Mutations in a minibinder against a TNT 1-94-like beta-barrel protein

The target was the Retrovirus-related Pol polyprotein from transposon TNT 1-94-like beta-barrel domain-containing protein, from the PACMAD clade.

Target sequence: MPLPISYSEPKSSSTSTGASSNSSGNIGRAVWFIATRASNHMTGDLSLISDLVPLSNKVVEEGDGEGMQVCGKGSVNTETVVLPDVWYVPGLAVNLVSVGQLTDDPDLIVGFGGGACRINKASDGSVIGRARLRSDKRYEVDFLKFS

Starting binder: QPSFLNKLSEKDVEKIKEILKKRSKNISFEEAKELLKKFLKEKGIGEPQSSKEIKIFNDFLEVFLRSVRKQ

Backbone model:
């Protein structure tokens, strides 16, 4: 099933969702979701990527066999999200943080529970990121500063 | 379905970048489009024909332009 248009918005009749909406309170801030099934960090927003390198041989598989073309990769450096090796996928409607790519670092732990996701270093317990569970059951990143 | 992009090797991508850099730091989108079309033709890959392929071609070209101009 493709992502529903404004899935995070149509049932935002609950005022807490509207009040916590980053698009209404922080114009220009990109929204990122934690994705356990994504093989790589991805964005459809070319303006988020620096150090851009073209890619020609990667396709993101959809469940129906039709893929989305990966056209490049680079770093993301925003106020709330800092990530390396992010794929640029034109037409992708959401920004995705790949749990698999994060945990390529053996010192990173990604934990889910109690309506929260926490990303921390096992070695010293320092928290490098946090996401919150939305009413639509997606985990929206509050911040994630990978270094 | 991906079309021309999967047929380009990493060496091809680097060659395209070098061609674009030699032309100008401020090469126009249209000039870069013609160079990429010429490269694809010489490689025997052909030009995009469907509206989807044309969009992919243009999205990829924009990535090249940004990568070259950020030198």

All structures and binding outcomes here were estimated by computation, and none has been measured.

Variant 1 changed Phe60 to Val and Glu62 to Tyr in the binder's third helix. Phe60 had rested on target Ser56 and Cys71, and Glu62 on target Leu46. As a result, predicted affinity was lost, and the starting binder remained the working design. No reliable pose emerged, though valine may have been too small to replace the ring.

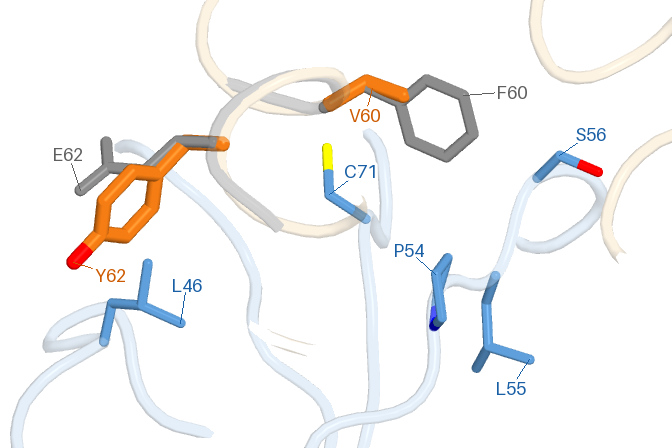
Phe60 to Val and Glu62 to Tyr, laid onto the earlier pose, with old side chains gray, new ones orange, and target Leu46, Pro54, Leu55, Ser56 and Cys71 blue. Dashes in these pictures mark polar contacts in a single prediction; only those that persist from model to model count as bonds in the text.

Variant 2 changed Leu8 to Phe, in a loop against target Ser56, and Glu62 to Ile, beside target Leu46. The pair seemed binding-neutral in the prediction and was not kept. Phe8 retained a backbone hydrogen bond to Ser56, which probably needs no particular side chain, while Ile62 only grazed Leu46.

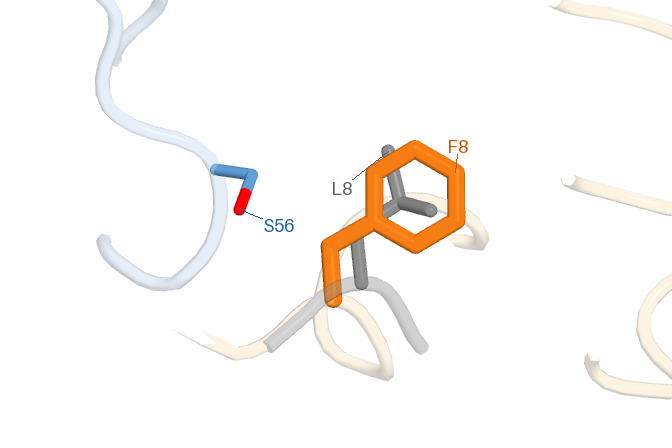
Leu8 to Phe beside target Ser56.

Variant 3 changed Pro2 to Arg, Arg66 to Tyr and Ser67 to Met. Loop residue Pro2 had no lasting contact; in helix 3, Arg66 had touched target Leu46 and Leu52, and Ser67 target Pro54. The mutations seemed not to matter for predicted binding and were dropped. The packing persisted and Tyr66 hydrogen-bonded to the target's Ile49 backbone, perhaps offsetting a backbone bond lost between binder Asn6 and target Ser56.

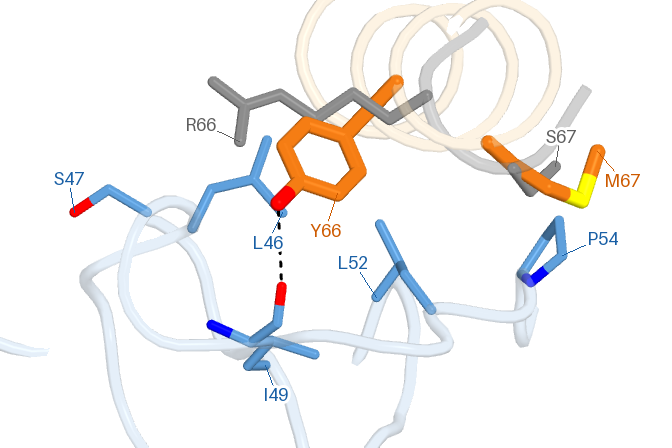
Arg66 to Tyr and Ser67 to Met near target Leu46, Ile49, Leu52 and Pro54.

Variant 4 changed Phe60 to Tyr, over target Ser56 and Cys71, and Ser67 to Ala, over target Pro54. Carrying both, the binder formed a stronger modelled interaction and became the working design. Tyr60 lay against target Leu55 and Cys71 and hydrogen-bonded to the Leu55 backbone, while Ala67 stayed on Pro54. A backbone bond from binder Leu5 to target Asn57 replaced that from Asn6 to Ser56. Adding a hydroxyl while keeping the ring may have helped, but neither mutation was tested alone.

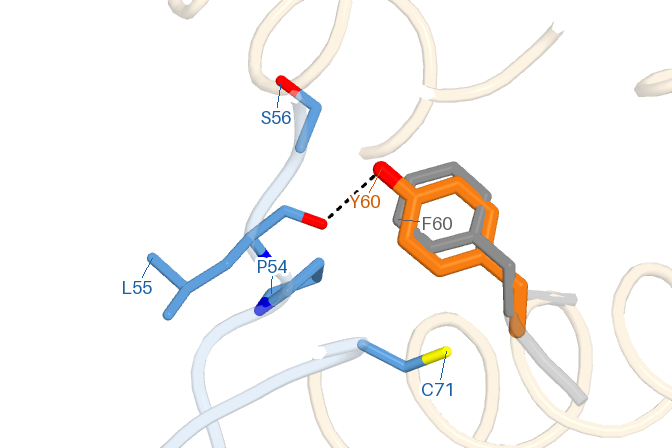
Phe60 to Tyr among target Pro54, Leu55, Ser56 and Cys71.

Variant 5 changed Asp59 to Trp, Tyr60 to Ile and Glu62 to Phe, all in helix 3. Asp59 had touched target Pro90, Tyr60 had held Leu55 and Cys71, and Glu62 had skimmed Leu46. Much predicted affinity was lost, and the variant was discarded. It could not be placed with confidence; crowding at 59 and removal of the ring at 60 were both plausible causes.

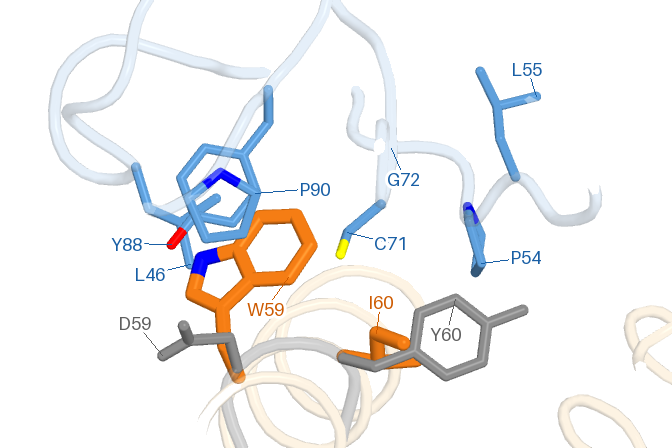
Asp59 to Trp and Tyr60 to Ile, laid onto the earlier pose near target Leu55, Cys71, Tyr88 and Pro90.

Variant 6 changed Gln1 to Val and Arg66 to Leu. The terminal Gln1 had touched target Val59, while Arg66 in the working design bonded to the backbone of target Leu46 and Ile49 and leaned on Leu46 and Leu52. The pair seemed to hurt computed binding and was rejected. Val1 made a backbone bond with target Gly65, but Leu66 kept only the Leu46 packing, and the binder's Leu5 and Tyr60 lost their hydrogen bonds. Leucine's side chain cannot donate hydrogen bonds as arginine's does, which probably contributed.

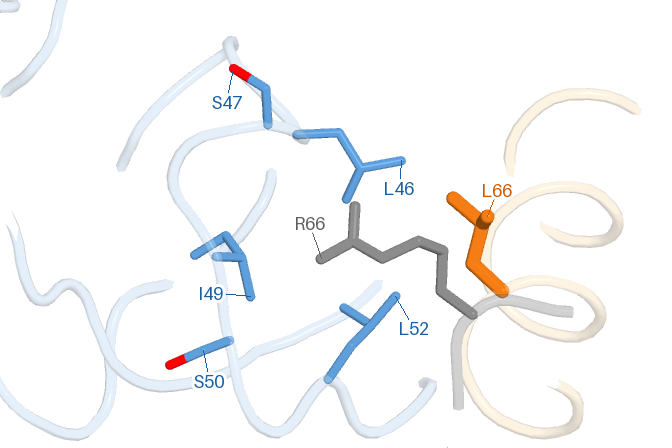
Arg66 to Leu near target Leu46, Ile49 and Leu52.

Variant 7 changed Asn6 to Ser, Asp59 to Gly and Tyr60 to Phe. Loop residue Asn6 had brushed target Asn57 and Gln69, Asp59 had met Pro90, and Tyr60 had bonded to Leu55. Together they seemed to make little difference to predicted binding and were not adopted. Phe60 rested on target Ser56 and Cys71 without the hydrogen bond, and Gly59 hardly reached Pro90, which binder Lys55 now touched. Either the hydroxyl mattered little here or the other mutations compensated.

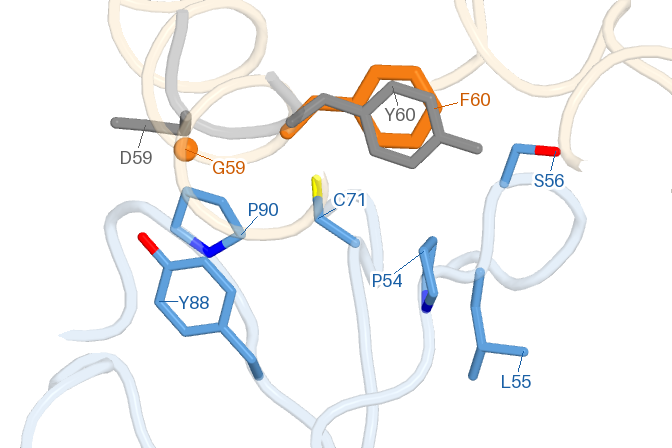
Tyr60 to Phe and Asp59 to Gly near target Leu55, Ser56, Cys71, Tyr88 and Pro90.

Variant 8 changed Leu5 to His and Asp59 to Phe. Loop residue Leu5 had touched target Gln69 and paired backbones with Asn57, and Asp59 had sat on target Pro90. With these mutations, the modelled interaction was far weaker than that of the working design, which stood. There was no dependable pose, though a large ring at 59 again raised the possibility of crowding.

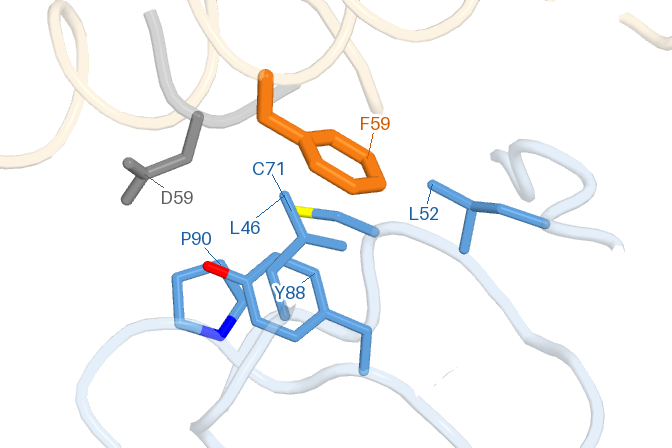
Asp59 to Phe with target Cys71, Tyr88 and Pro90.

Variant 9 changed Ile56 to Tyr and Leu61 to Ile in helix 3. Ile56 had only just reached target Gln69, and Leu61 had no regular contact. Predicted affinity was gained, and this became the working design. Tyr56 lay across target Gln69 and Pro90 and hydrogen-bonded to the Gln69 backbone. Since Ile61 stayed off the interface, tyrosine's longer reach was the likelier, though unisolated, cause.

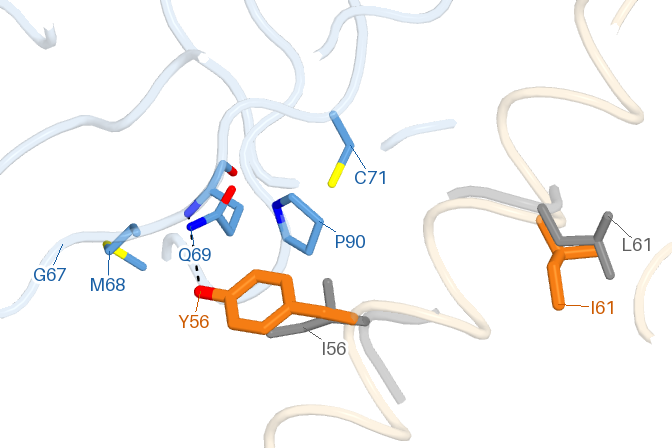
Ile56 to Tyr and Leu61 to Ile, with target Met68, Gln69 and Pro90.

Variant 10 changed Pro2 to Glu, Leu36 to Phe in helix 2, and Asp59 to Ala. Only Asp59 had steadily touched the target, at Pro90. The set seemed to help predicted binding, and all three were carried forward. The contacts were unchanged and did not explain the gain, although alanine might avoid the cost of burying a charge against proline.

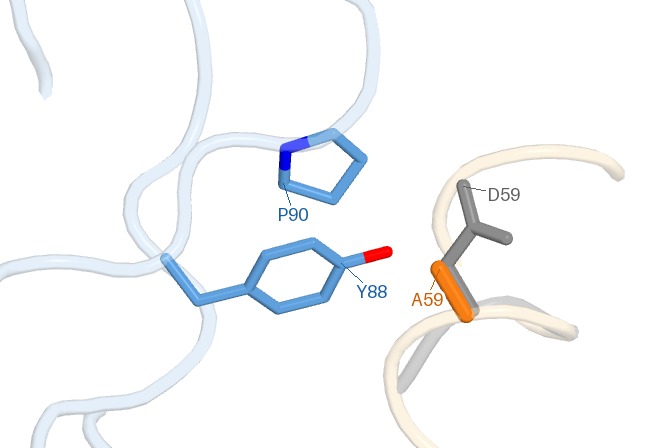
Asp59 to Ala beside target Tyr88 and Pro90.

Variant 11 changed Lys52 to Ala and Tyr60 to Phe. Lys52, in helix 3, had formed a salt bridge with target Glu66, and Tyr60 had bonded to target Leu55. The pair appeared to hurt computed binding badly and was dropped. Both links vanished, as did the bond from binder Tyr56 to target Gln69. Phe60 had been tolerated in variant 7, so suspicion fell mainly on the lost salt bridge.

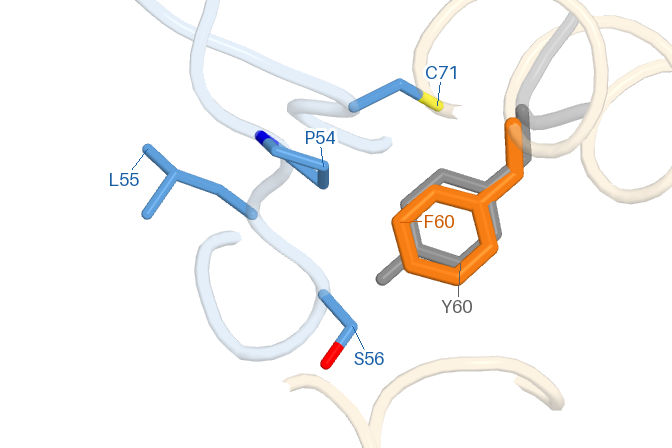
Tyr60 to Phe among target Pro54, Leu55, Ser56 and Cys71.

Variant 12 changed Lys17 to Val, in helix 1 against target Pro54, and Ala59 to Leu, against target Pro90. Carrying these, the binder had a weaker predicted interaction, so the working design stayed. Both positions kept their partners, but binder Tyr56 lost its bond to the target's Gln69 backbone. Leucine, one helical turn away, may have nudged the tyrosine aside.

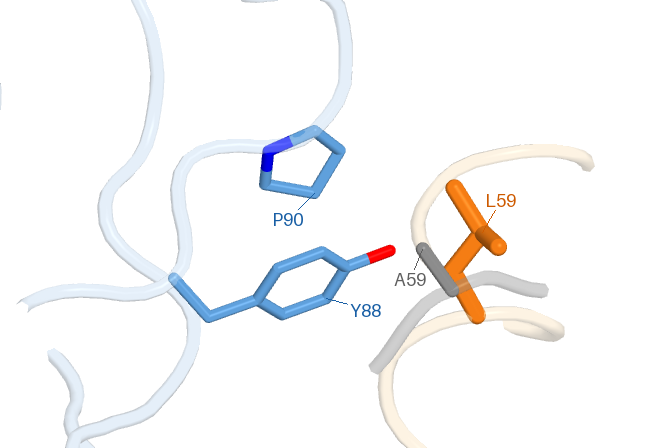
Ala59 to Leu beside target Tyr88 and Pro90.

Variant 13 changed Val13 to Ile, Lys17 to Ile and Glu62 to Met. The first two, in helix 1, had touched target Pro54, and Glu62 had grazed target Leu46. As a result, predicted affinity rose, giving a new working design. Ile13 reached target Ser56 as well as Pro54, while Ile17 and Met62 made only glancing contact. Binder Lys52 gained a hydrogen bond to the target's Gly67 backbone, and Tyr60 one to target Gln69. These additions may have outweighed the losses, which included the Leu5 backbone bond to target Asn57.

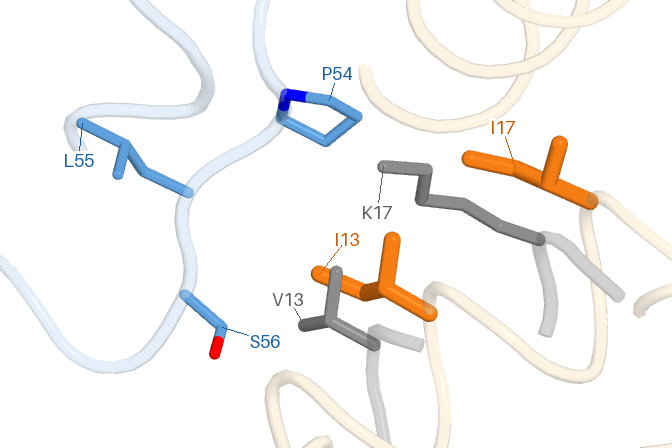
Val13 to Ile and Lys17 to Ile near target Pro54, Leu55 and Ser56.

Variant 14 changed Ile16 to Leu in helix 1, and Ser28 to Pro and Lys70 to Arg in loops. Only Lys70 had reached the target, lightly, at Asp51 and Leu52. The set seemed to hurt modelled binding and was left behind. Arg70 remained marginal, and the newly gained bonds of binder Lys52 and Tyr60 disappeared. The effect was presumably indirect, since contacts at the mutated sites offered no explanation.

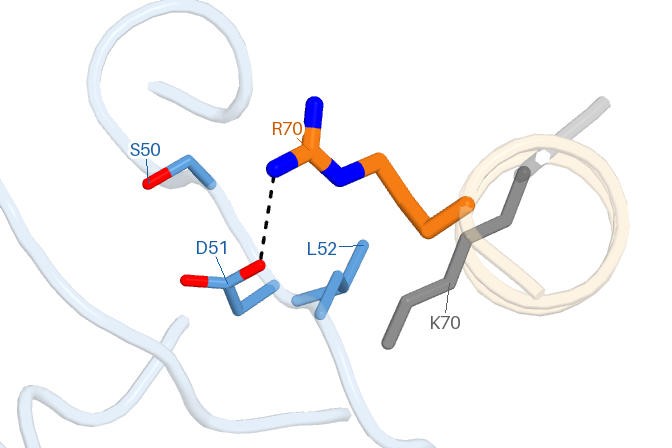
Lys70 to Arg near target Ser50, Asp51 and Leu52.

Variant 15 changed Lys38 to Glu, Tyr56 to Ile and Tyr60 to Phe. Lys38, in helix 2, had been off the interface; Tyr56 had covered target Met68, Gln69 and Pro90, and Tyr60 had bonded to target Leu55 and Gln69. Predicted binding suffered greatly, and the variant was rejected. The pose moved, Ile56 touched only Gln69, and the hydrogen bonds of both tyrosines were gone, suggesting that they had helped fix the helix in place.

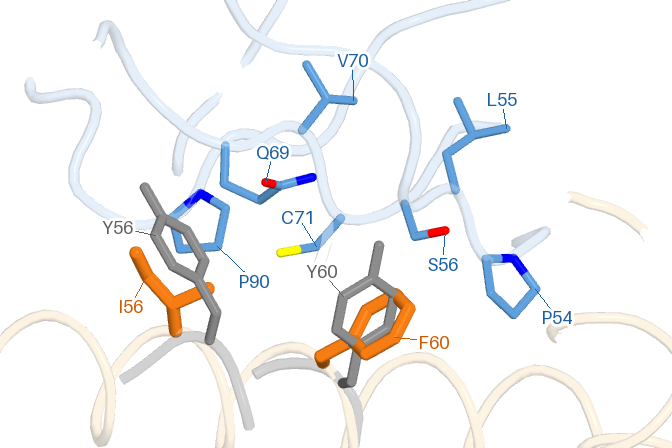
Tyr60 to Phe and Tyr56 to Ile near target Leu55, Gln69, Cys71 and Pro90.

Variant 16 changed Leu5 to Ile, Ile13 to Val and Tyr60 to Phe. On the target, Leu5 had touched Gln69, Ile13 had spanned Pro54 and Ser56, and Tyr60 had engaged Leu55, Gln69 and Cys71. The resulting binder formed a weaker computed interaction than the working design and was not kept. Ile5 added contact with Ser56 as Val13 lost it. Phe60 still packed but lacked the tyrosine's hydrogen bonds, a possible part of the cost.

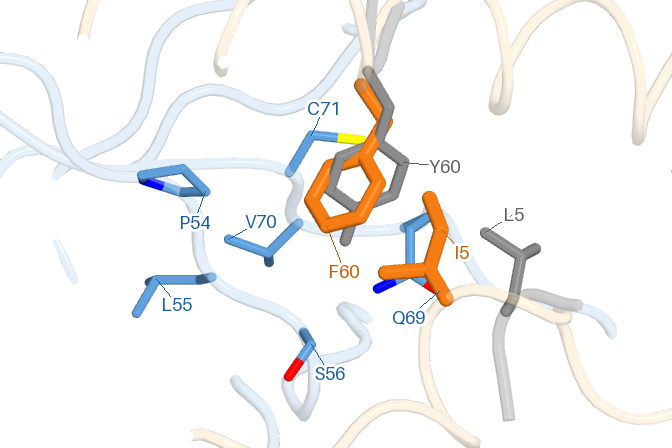
Tyr60 to Phe and Leu5 to Ile near target Pro54, Leu55, Ser56, Gln69 and Cys71.

Variant 17 changed Asn6 to Glu, Tyr56 to Glu and Val63 to Glu. Asn6 had skimmed target Asn57, Tyr56 had covered target Met68, Gln69 and Pro90, and Val63, in helix 3, had nestled among target Leu52, Pro54 and Tyr88. Predicted affinity fell steeply, and the mutations were discarded. No trustworthy pose was found, but carboxylates would probably be costly to bury on these largely nonpolar patches.

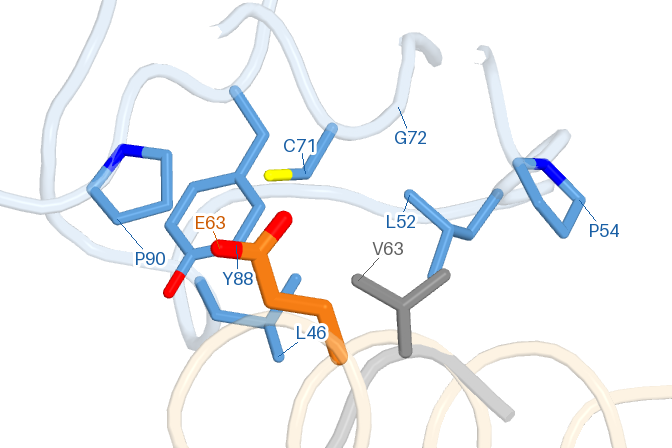
Val63 to Glu, laid onto the earlier pose near target Leu52, Pro54, Cys71 and Tyr88.

Variant 18 changed Glu10 to Trp, Lys52 to Ala and Val63 to Leu. Glu10, in helix 1, had brushed target Ser56, Lys52 had held target Glu66 and Gly67, and Val63 had met target Leu52, Pro54 and Tyr88. The set seemed to hurt predicted binding severely and was dropped. Trp10 stayed peripheral, Leu63 additionally reached target Leu46 and Cys71, and Ala52 lost steady contact. As in variant 11, the missing lysine was a likely cause, though crowding by Leu63 could not be excluded.

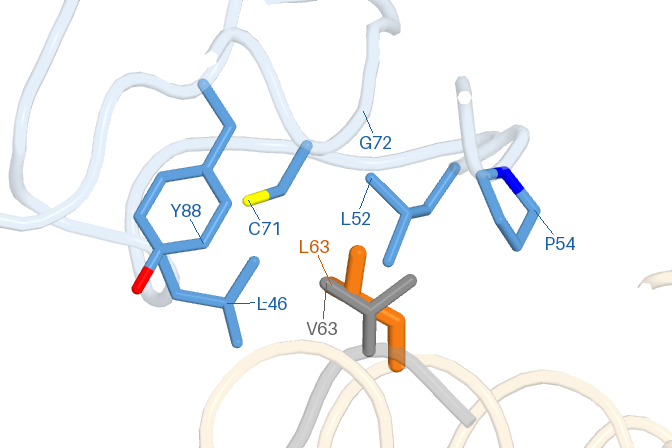
Val63 to Leu among target Leu46, Leu52, Pro54, Cys71 and Tyr88.

The best design overall was variant 13, which also carried the mutations of variants 4, 9 and 10. It had a confidently modelled interface and was predicted to bind far better than the starting binder.

Final binder: QESFLNKLSEKDIEKIIEILKKRSKNISFEEAKELFKKFLKEKGIGEPQSSKEIKYFNAYIMVFLRAVRKQ

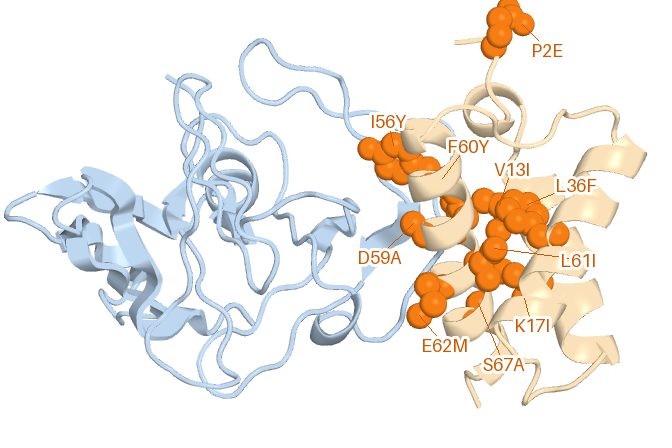
The whole final complex, with the target pale blue, the binder pale orange and side chains that differ from the start as orange spheres.

The predictions favored a binder that holds this target mainly through helix 3, combining packing with hydrogen bonds to exposed loop backbone. They favored lysine at 52 for target Glu66 and Gly67, tyrosine at 56 for Met68, Gln69 and Pro90, tyrosine at 60 for Leu55, Gln69 and Cys71, and arginine at 66 for the Leu46 and Ile49 backbone. Between these, compact nonpolar residues fared best: alanine at 59 against target Pro90, and valine at 63 against Leu52, Pro54 and Tyr88. Binder Leu5, Leu8 and Ile13 added support around target Gln69, Ser56 and Pro54.

The predictions argued against removing the lysine at 52, adding bulk at 59, giving up the ring at 56 or 60, or placing charge at 63 or leucine at 66. Phenylalanine at 60 was tolerated once but never featured in a gain. Every variant combined mutations, so these preferences for single positions remain inferences.